The target was the hydrogenase assembly protein HypC from Thermoprotei.

Target sequence: MCLGVPAKVLRVWSVGELRYAEVDLGGLSKEVILALDEPVNEGDYVIVHAGMGISKIKEEEVEETLKIWEDLYNQGLHIEQ

Starting minibinder: SKMLSKEEMIEYARVMLQDVRNHATVEEVLDESNRPETIRRHSDALKRHDPSLSDEDAEDIVEDAILMLRIIHNRLN

Co-folded model of the target and the binder:
């Protein structure tokens, strides 16, 4: 499995044959080019890697991934606010 | 880029986060002004842990990890 960063699709548009999305990366937004063959709609989740949307992912898998990283963050980094 | 199992992702994320704890701060890692050196530093830590990683694969893992760290840091802070 290629690991990337899960993101929620906020908007999608096309310029010629290229498709783009604005995605939400946990409260940050970023514009990515979509490099997958499937339709992508608002509210879908995609994996972002190297500035590109490379696949769709289910919400359940997004939540699992975020929980893994949250646990690692809390275990490995005692970052004081 | 290298495909990672869930177990490999956890392994590499733990190595990187420990390297951040020991030699940096989350704020330094998330600072874009020093991004190339940040990528290089933590990529070197991954390659010391797993010498089979290529430079490109280690850098890709670190880049994804930095984005994940930004997401999680924002959620918890």
């Amino acid at each position: 499995m290629c690991l990337g960063v899960p993101a929620k699709v906020l908007r999608v548009w096309s310029v010629g044959e290229l498709r783009y999305a604005e995605v939400d990366l946990g409260g940050l937004s970023k514009e990515v080019i979509l490099a997958l063959d499937e339709p992508v709609n608002e509210g879908d989740y995609v994996i972002v890697h190297a500035g590109m949307g490379i696949s769709k992912i289910k919400e359940e898998e997004v939540e699992e991934t975020l929980k893994i990283w949250e646990d690692l963050y809390n275990q490995g980094l005692h970052i004081e606010q | 880029s290298k495909m990672l199992s869930k177990e490999e992702m956890i392994e590499y994320a733990r190595v990187m986060l420990q390297d951040v704890r020991n030699h940096a701060t989350v704020e330094e890692v998330l600072d874009e002004s020093n991004r190339p050196e940040t990528i290089r530093r933590h990529s070197d830590a991954l390659k010391r842990h797993d010498p089979s990683l290529s430079d490109e694969d280690a850098e890709d893992i670190v880049e994804d990890a930095i984005l994940m760290l930004r997401i999680i840091h924002n959620r918890l802070n």

All structures and binding outcomes here were predicted by computer rather than measured.

The first step changed methionine 3 to tryptophan and aspartate 64 to phenylalanine, and the edited binder was predicted to bind far less strongly. Asp64 had hydrogen-bonded to the target's His49; phenylalanine, unable to do so, lay against target Val5 and Trp69. Residue 3 moved from target Met1 and Cys2 to Gly4 and Pro6, and the whole pose shifted. The starting design remained the incumbent, the best so far.

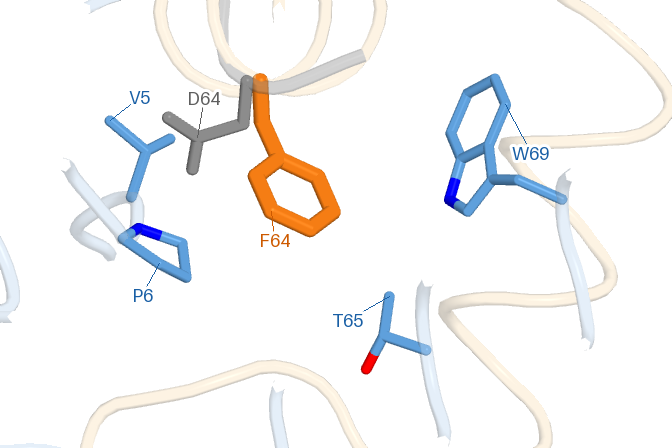
Aspartate 64 to phenylalanine, with the old binder laid onto the new pose: old side chain gray, new one orange, and target Val5, Pro6, Thr65 and Trp69 blue. Throughout, dashed lines are the polar contacts of just the one model drawn; the text follows the consensus of the predictions, so the two can differ.

There was reason to expect stronger binding from methionine 68 to histidine. Histidine kept methionine's contacts with target Val5, Pro6 and Trp69 while adding hydrogen bonds to Trp69 and the Gly4 backbone, apparently satisfying polar groups in a greasy patch. The binder's Lys2 also formed a backbone bond with target Cys2. This variant became the incumbent.

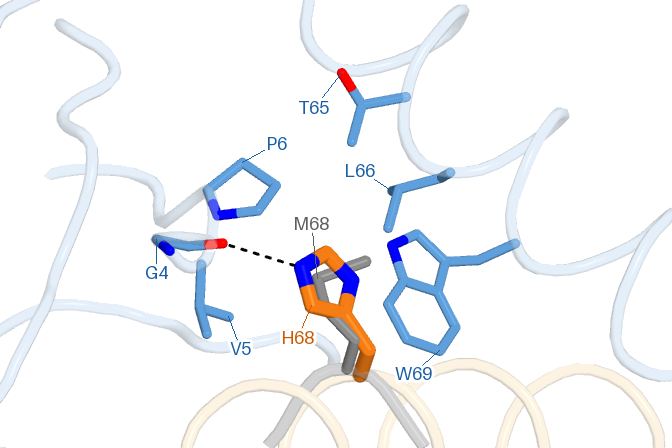
Methionine 68 to histidine, among target Gly4, Val5, Pro6 and Trp69.

Introducing lysine 2 to glutamate, methionine 3 to phenylalanine, alanine 13 to valine and alanine 65 to phenylalanine gave looser predicted binding. Glu2 preserved the backbone bond, Phe3 added target Cys2 and Ser55, and Val13 added target Leu3 and Leu72. Val13 and Phe65 both still met target Trp69 and may have crowded it, but the contacts offered no clear cause.

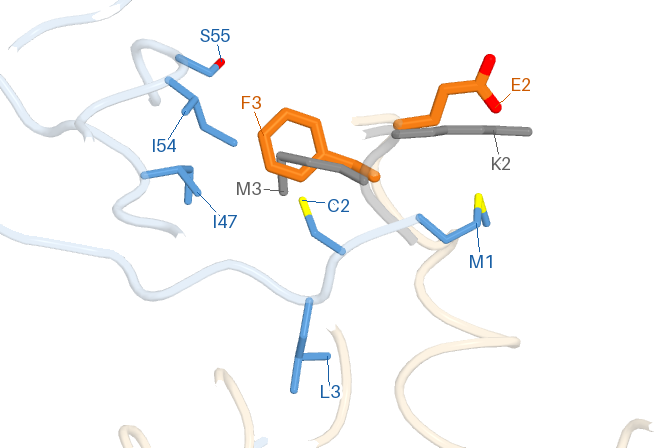
Methionine 3 to phenylalanine and lysine 2 to glutamate, near target Cys2, Ile47, Ile54 and Ser55.

Once histidine 68 to phenylalanine, isoleucine 72 to tyrosine, arginine 75 to tyrosine and leucine 76 to isoleucine were in the fourth helix, computed affinity was lower. Phe68 lacked histidine's hydrogen bonds and left target Val5 and Pro6, while Tyr72 lost target Trp69. A new bond from Tyr75 to the target's Gly26 backbone seemingly did not compensate.

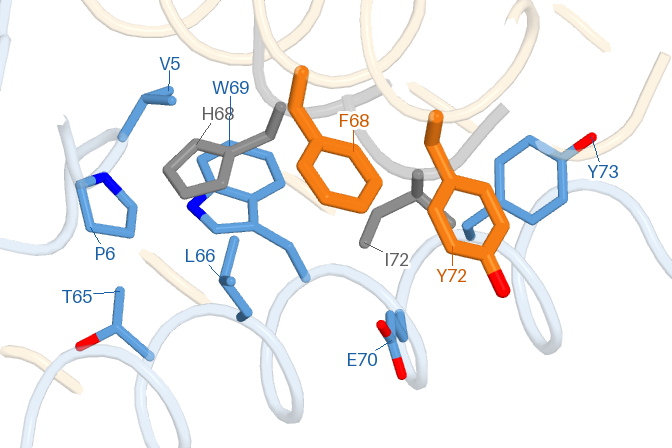
Histidine 68 to phenylalanine and isoleucine 72 to tyrosine, beside target Val5, Trp69, Glu70 and Tyr73.

With valine 26 to tyrosine, in the second helix, modelled binding came out weaker than the incumbent's. Either side chain touched target Tyr73, but the binder's Lys2 lost its bond to target Cys2, and its Met3 left target Ile47. The larger ring may have altered how the binder sat.

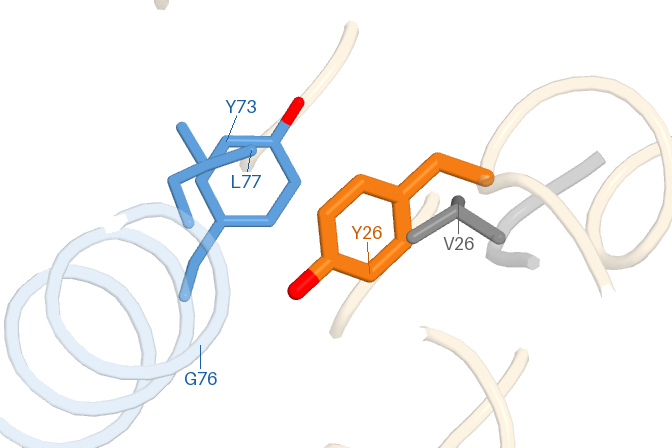
Valine 26 to tyrosine, near target Tyr73, Gly76 and Leu77.

Together, leucine 17 to phenylalanine, aspartate 57 to alanine, arginine 75 to lysine and leucine 76 to isoleucine made the binder superior to the incumbent in predicted binding. Lys75 formed a salt bridge with target Glu70, whereas arginine had only grazed Leu66. Phe17 extended leucine's reach to target Trp69 and Tyr73, Ile76 stayed against that tyrosine, and Ala57 gave up a hydrogen bond to the target's Met1 backbone. No single mutation could be credited, and all four were carried forward.

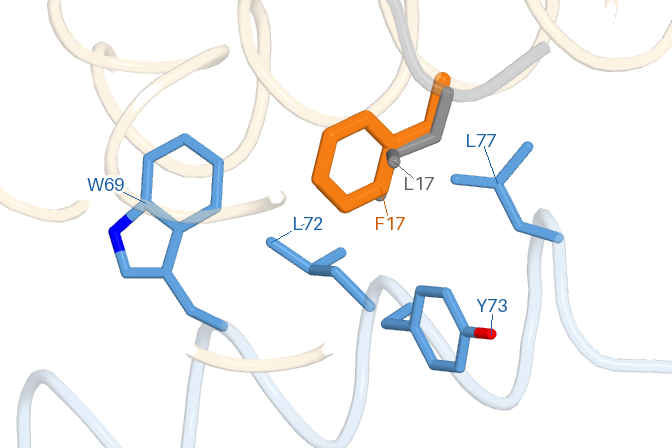
Leucine 17 to phenylalanine, among target Trp69, Leu72, Tyr73 and Leu77.

When methionine 9 was changed to tyrosine, the binder was predicted to bind much less strongly. From the first helix, Met9 had nestled among target Leu3, Thr65, Ile68 and Trp69. Tyrosine exchanged Thr65 and Ile68 for Met1, and the binder's Lys2 lost its backbone bond. This hollow probably suited a flexible, nonpolar chain better than a rigid ring.

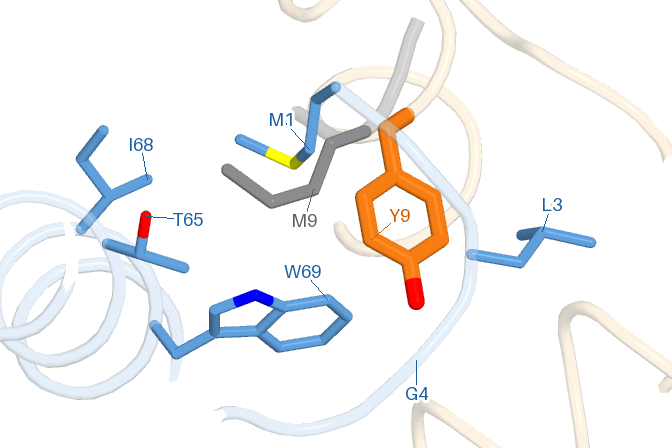
Methionine 9 to tyrosine, with target Met1, Leu3, Thr65, Ile68 and Trp69.

Phenylalanine 17 to leucine and histidine 68 to methionine were expected to make binding stronger. Leu17 released target Tyr73, to which the binder's His73 regained a hydrogen bond. Met68 lost histidine's hydrogen bonds but stayed against target Val5 and Trp69. Since histidine had helped earlier, either its value depended on the surrounding sequence or Leu17 outweighed its loss. Both reversions entered the incumbent.

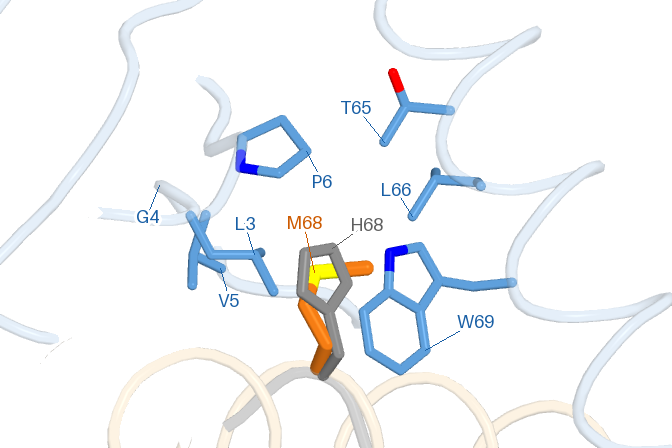
Histidine 68 to methionine, beside target Gly4, Val5 and Trp69.

Introducing lysine 2 to isoleucine, leucine 4 to phenylalanine, alanine 57 to glutamate and aspartate 64 to glutamate led to far looser modelled binding. Binder positions 2 and 4 both lost their backbone bonds to target Cys2, and Glu57 found no lasting partner. Glu64 still bonded to target Gly4 and His49, so the disturbed N-terminal loop seemed the likelier cause.

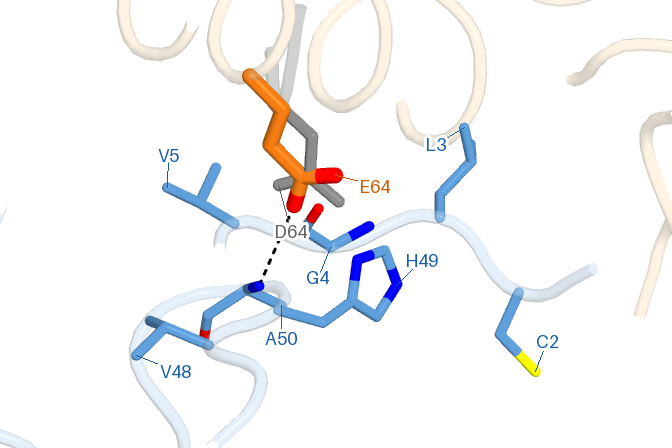
Aspartate 64 to glutamate, among target Leu3, Gly4, Val5, His49 and Ala50.

Once the sequence carried methionine 3 to tryptophan, arginine 14 to tyrosine, valine 20 to methionine and aspartate 60 to serine, predicted affinity was much lower. Trp3 traded target Ile47 for Cys2 and Ser55, Met20 lost valine's hold on target Leu77, and Tyr14 engaged nothing consistently. Those lost hydrophobic contacts may have outweighed the new hydrogen bond from Ser60 to target His49.

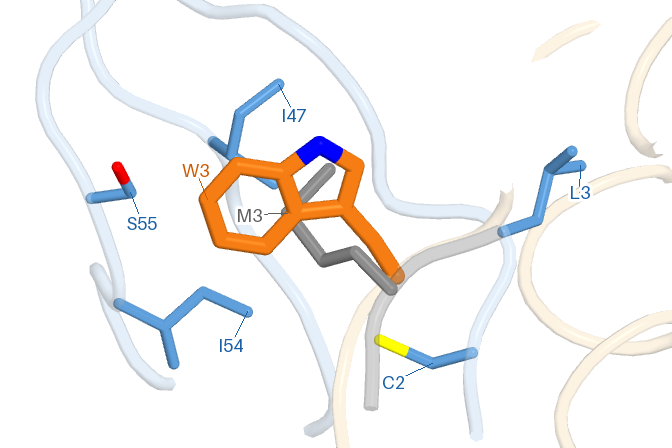
Methionine 3 to tryptophan, near target Cys2, Ile47, Ile54 and Ser55.

With isoleucine 72 to valine, computed binding came out about equal to the incumbent's. The shorter branched chain still reached target Trp69, Glu70 and Tyr73, suggesting that the extra carbon was dispensable. The incumbent kept Ile72.

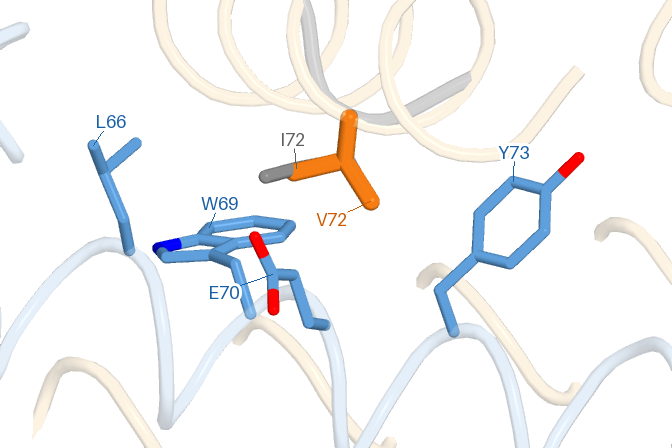
Isoleucine 72 to valine, against target Trp69, Glu70 and Tyr73.

Lysine 2 to leucine with aspartate 60 to glycine made the binder far inferior in predicted binding. The backbone of residue 2 bonded to target His49 instead of Cys2, and the binder's Ser1 let go of target Met1. Gly60 only brushed His49, where aspartate had rested, and glycine may also have loosened the fourth helix.

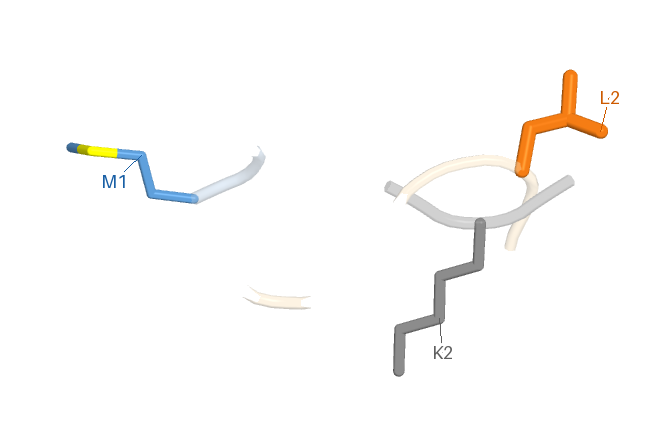
Lysine 2 to leucine, with target Met1.

Edited by isoleucine 76 to leucine, the binder was predicted to bind about as strongly as before. Leucine lost contact with target Glu70 but kept Tyr73, which apparently accepted either isomer. Ile76 stayed in the incumbent.

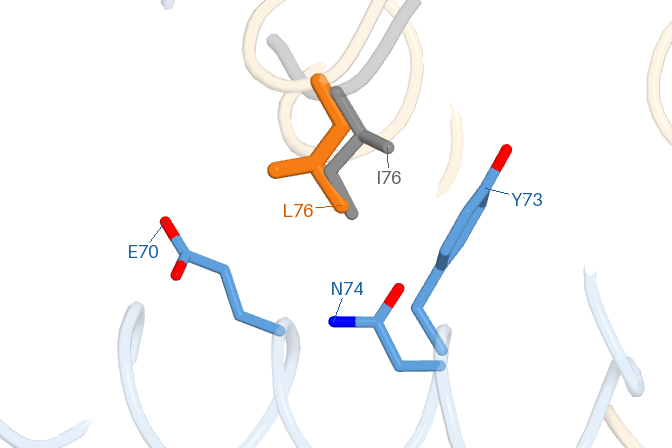
Isoleucine 76 to leucine, beside target Glu70, Tyr73 and Asn74.

There was reason to expect that alanine 57 to leucine and asparagine 77 to valine made binding much weaker. The binder's terminal Asn77 had hydrogen-bonded to target Tyr73, and Ala57 had skimmed target Met1. Neither replacement held a stable contact, so the step probably exposed greasy surface while sacrificing a polar bond.

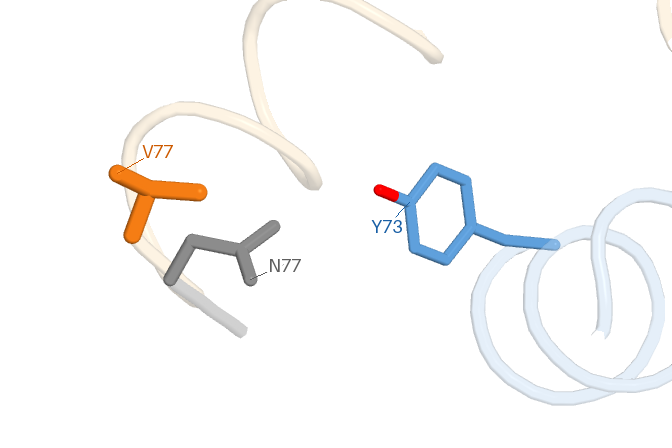
Asparagine 77 to valine, near target Tyr73.

Introducing lysine 2 to glutamate, glutamate 11 to lysine, valine 20 to isoleucine and lysine 75 to arginine produced far looser predicted binding. Ile20 kept target Leu77, Arg75 kept the salt bridge to target Glu70, and position 11 stayed off the interface. The clearest change was in the binder's N-terminal loop, where Glu2 and Ser1 came away from target Cys2 and Met1. Glu2 had preserved its backbone bond in the third step, however, so it could not be blamed with certainty.

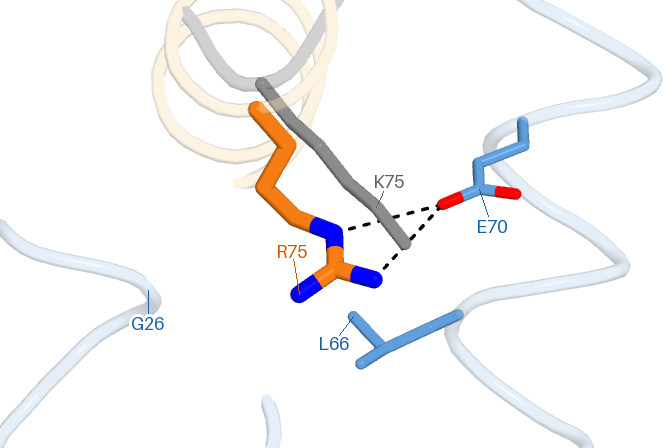
Lysine 75 to arginine, with target Gly26, Leu66 and Glu70.

Once arginine 21 to tryptophan and alanine 65 to tryptophan were in place, computed affinity was far lower. Where the old side chains had made only glancing contact, Trp21 lay on target Gly76, Leu77 and Glu80, and Trp65 on target Trp69. Yet the binder's Ser1 and Lys2 lost their hydrogen bonds to the target's N-terminus, perhaps because the added bulk displaced them.

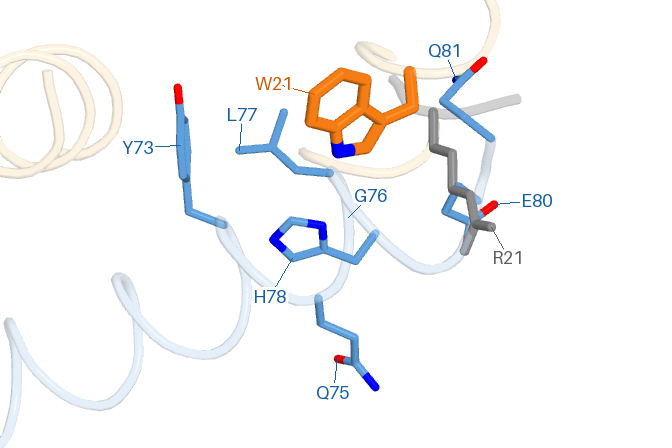
Arginine 21 to tryptophan, near target Gly76, Leu77 and Glu80.

The best design overall came from the eighth step and was predicted to bind far more strongly than the start, with a confidently modelled interface. Its net mutations were aspartate 57 to alanine, arginine 75 to lysine and leucine 76 to isoleucine.

Final sequence: SKMLSKEEMIEYARVMLQDVRNHATVEEVLDESNRPETIRRHSDALKRHDPSLSDEAAEDIVEDAILMLRIIHNKIN

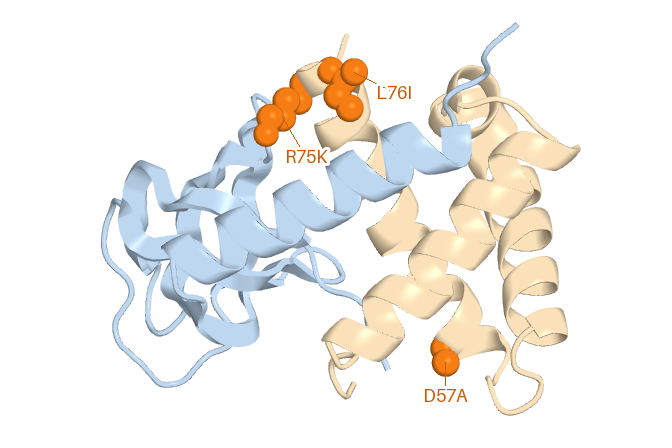
The final complex, with the target pale blue, the binder pale orange and side chains that differ from the start as orange spheres.

The predictions favored a binder that covered the target's hydrophobic helix face with moderately sized nonpolar side chains: Met9, Ile10, Ala13 and Leu17 against target Ile68, Trp69 and Leu72, and valines 20 and 26 against target Leu77. Position 68, between target Val5 and Trp69, took methionine or histidine depending on context. Near target Tyr73, position 72 accepted isoleucine or valine, and position 76 isoleucine or leucine.

Around this core, the favored design paired its backbone at positions 2 and 4 with target Cys2, bonded Asp64 to target His49 and the Leu3 and Gly4 backbone, and offered His73 and Asn77 as hydrogen-bond partners for target Tyr73. Its Lys6 and Lys75 met target Glu64 and Glu70, and position 57 was small. The predictions argued directly against tyrosine at 9 or 26 and, less certainly because those mutations came in groups, against aromatic rings at 3 or 65 and against replacing Lys2, Asp60 or Asp64. Every variant that broke the backbone bond between binder position 2 and target Cys2 was predicted to bind more weakly, whatever contacts it gained elsewhere.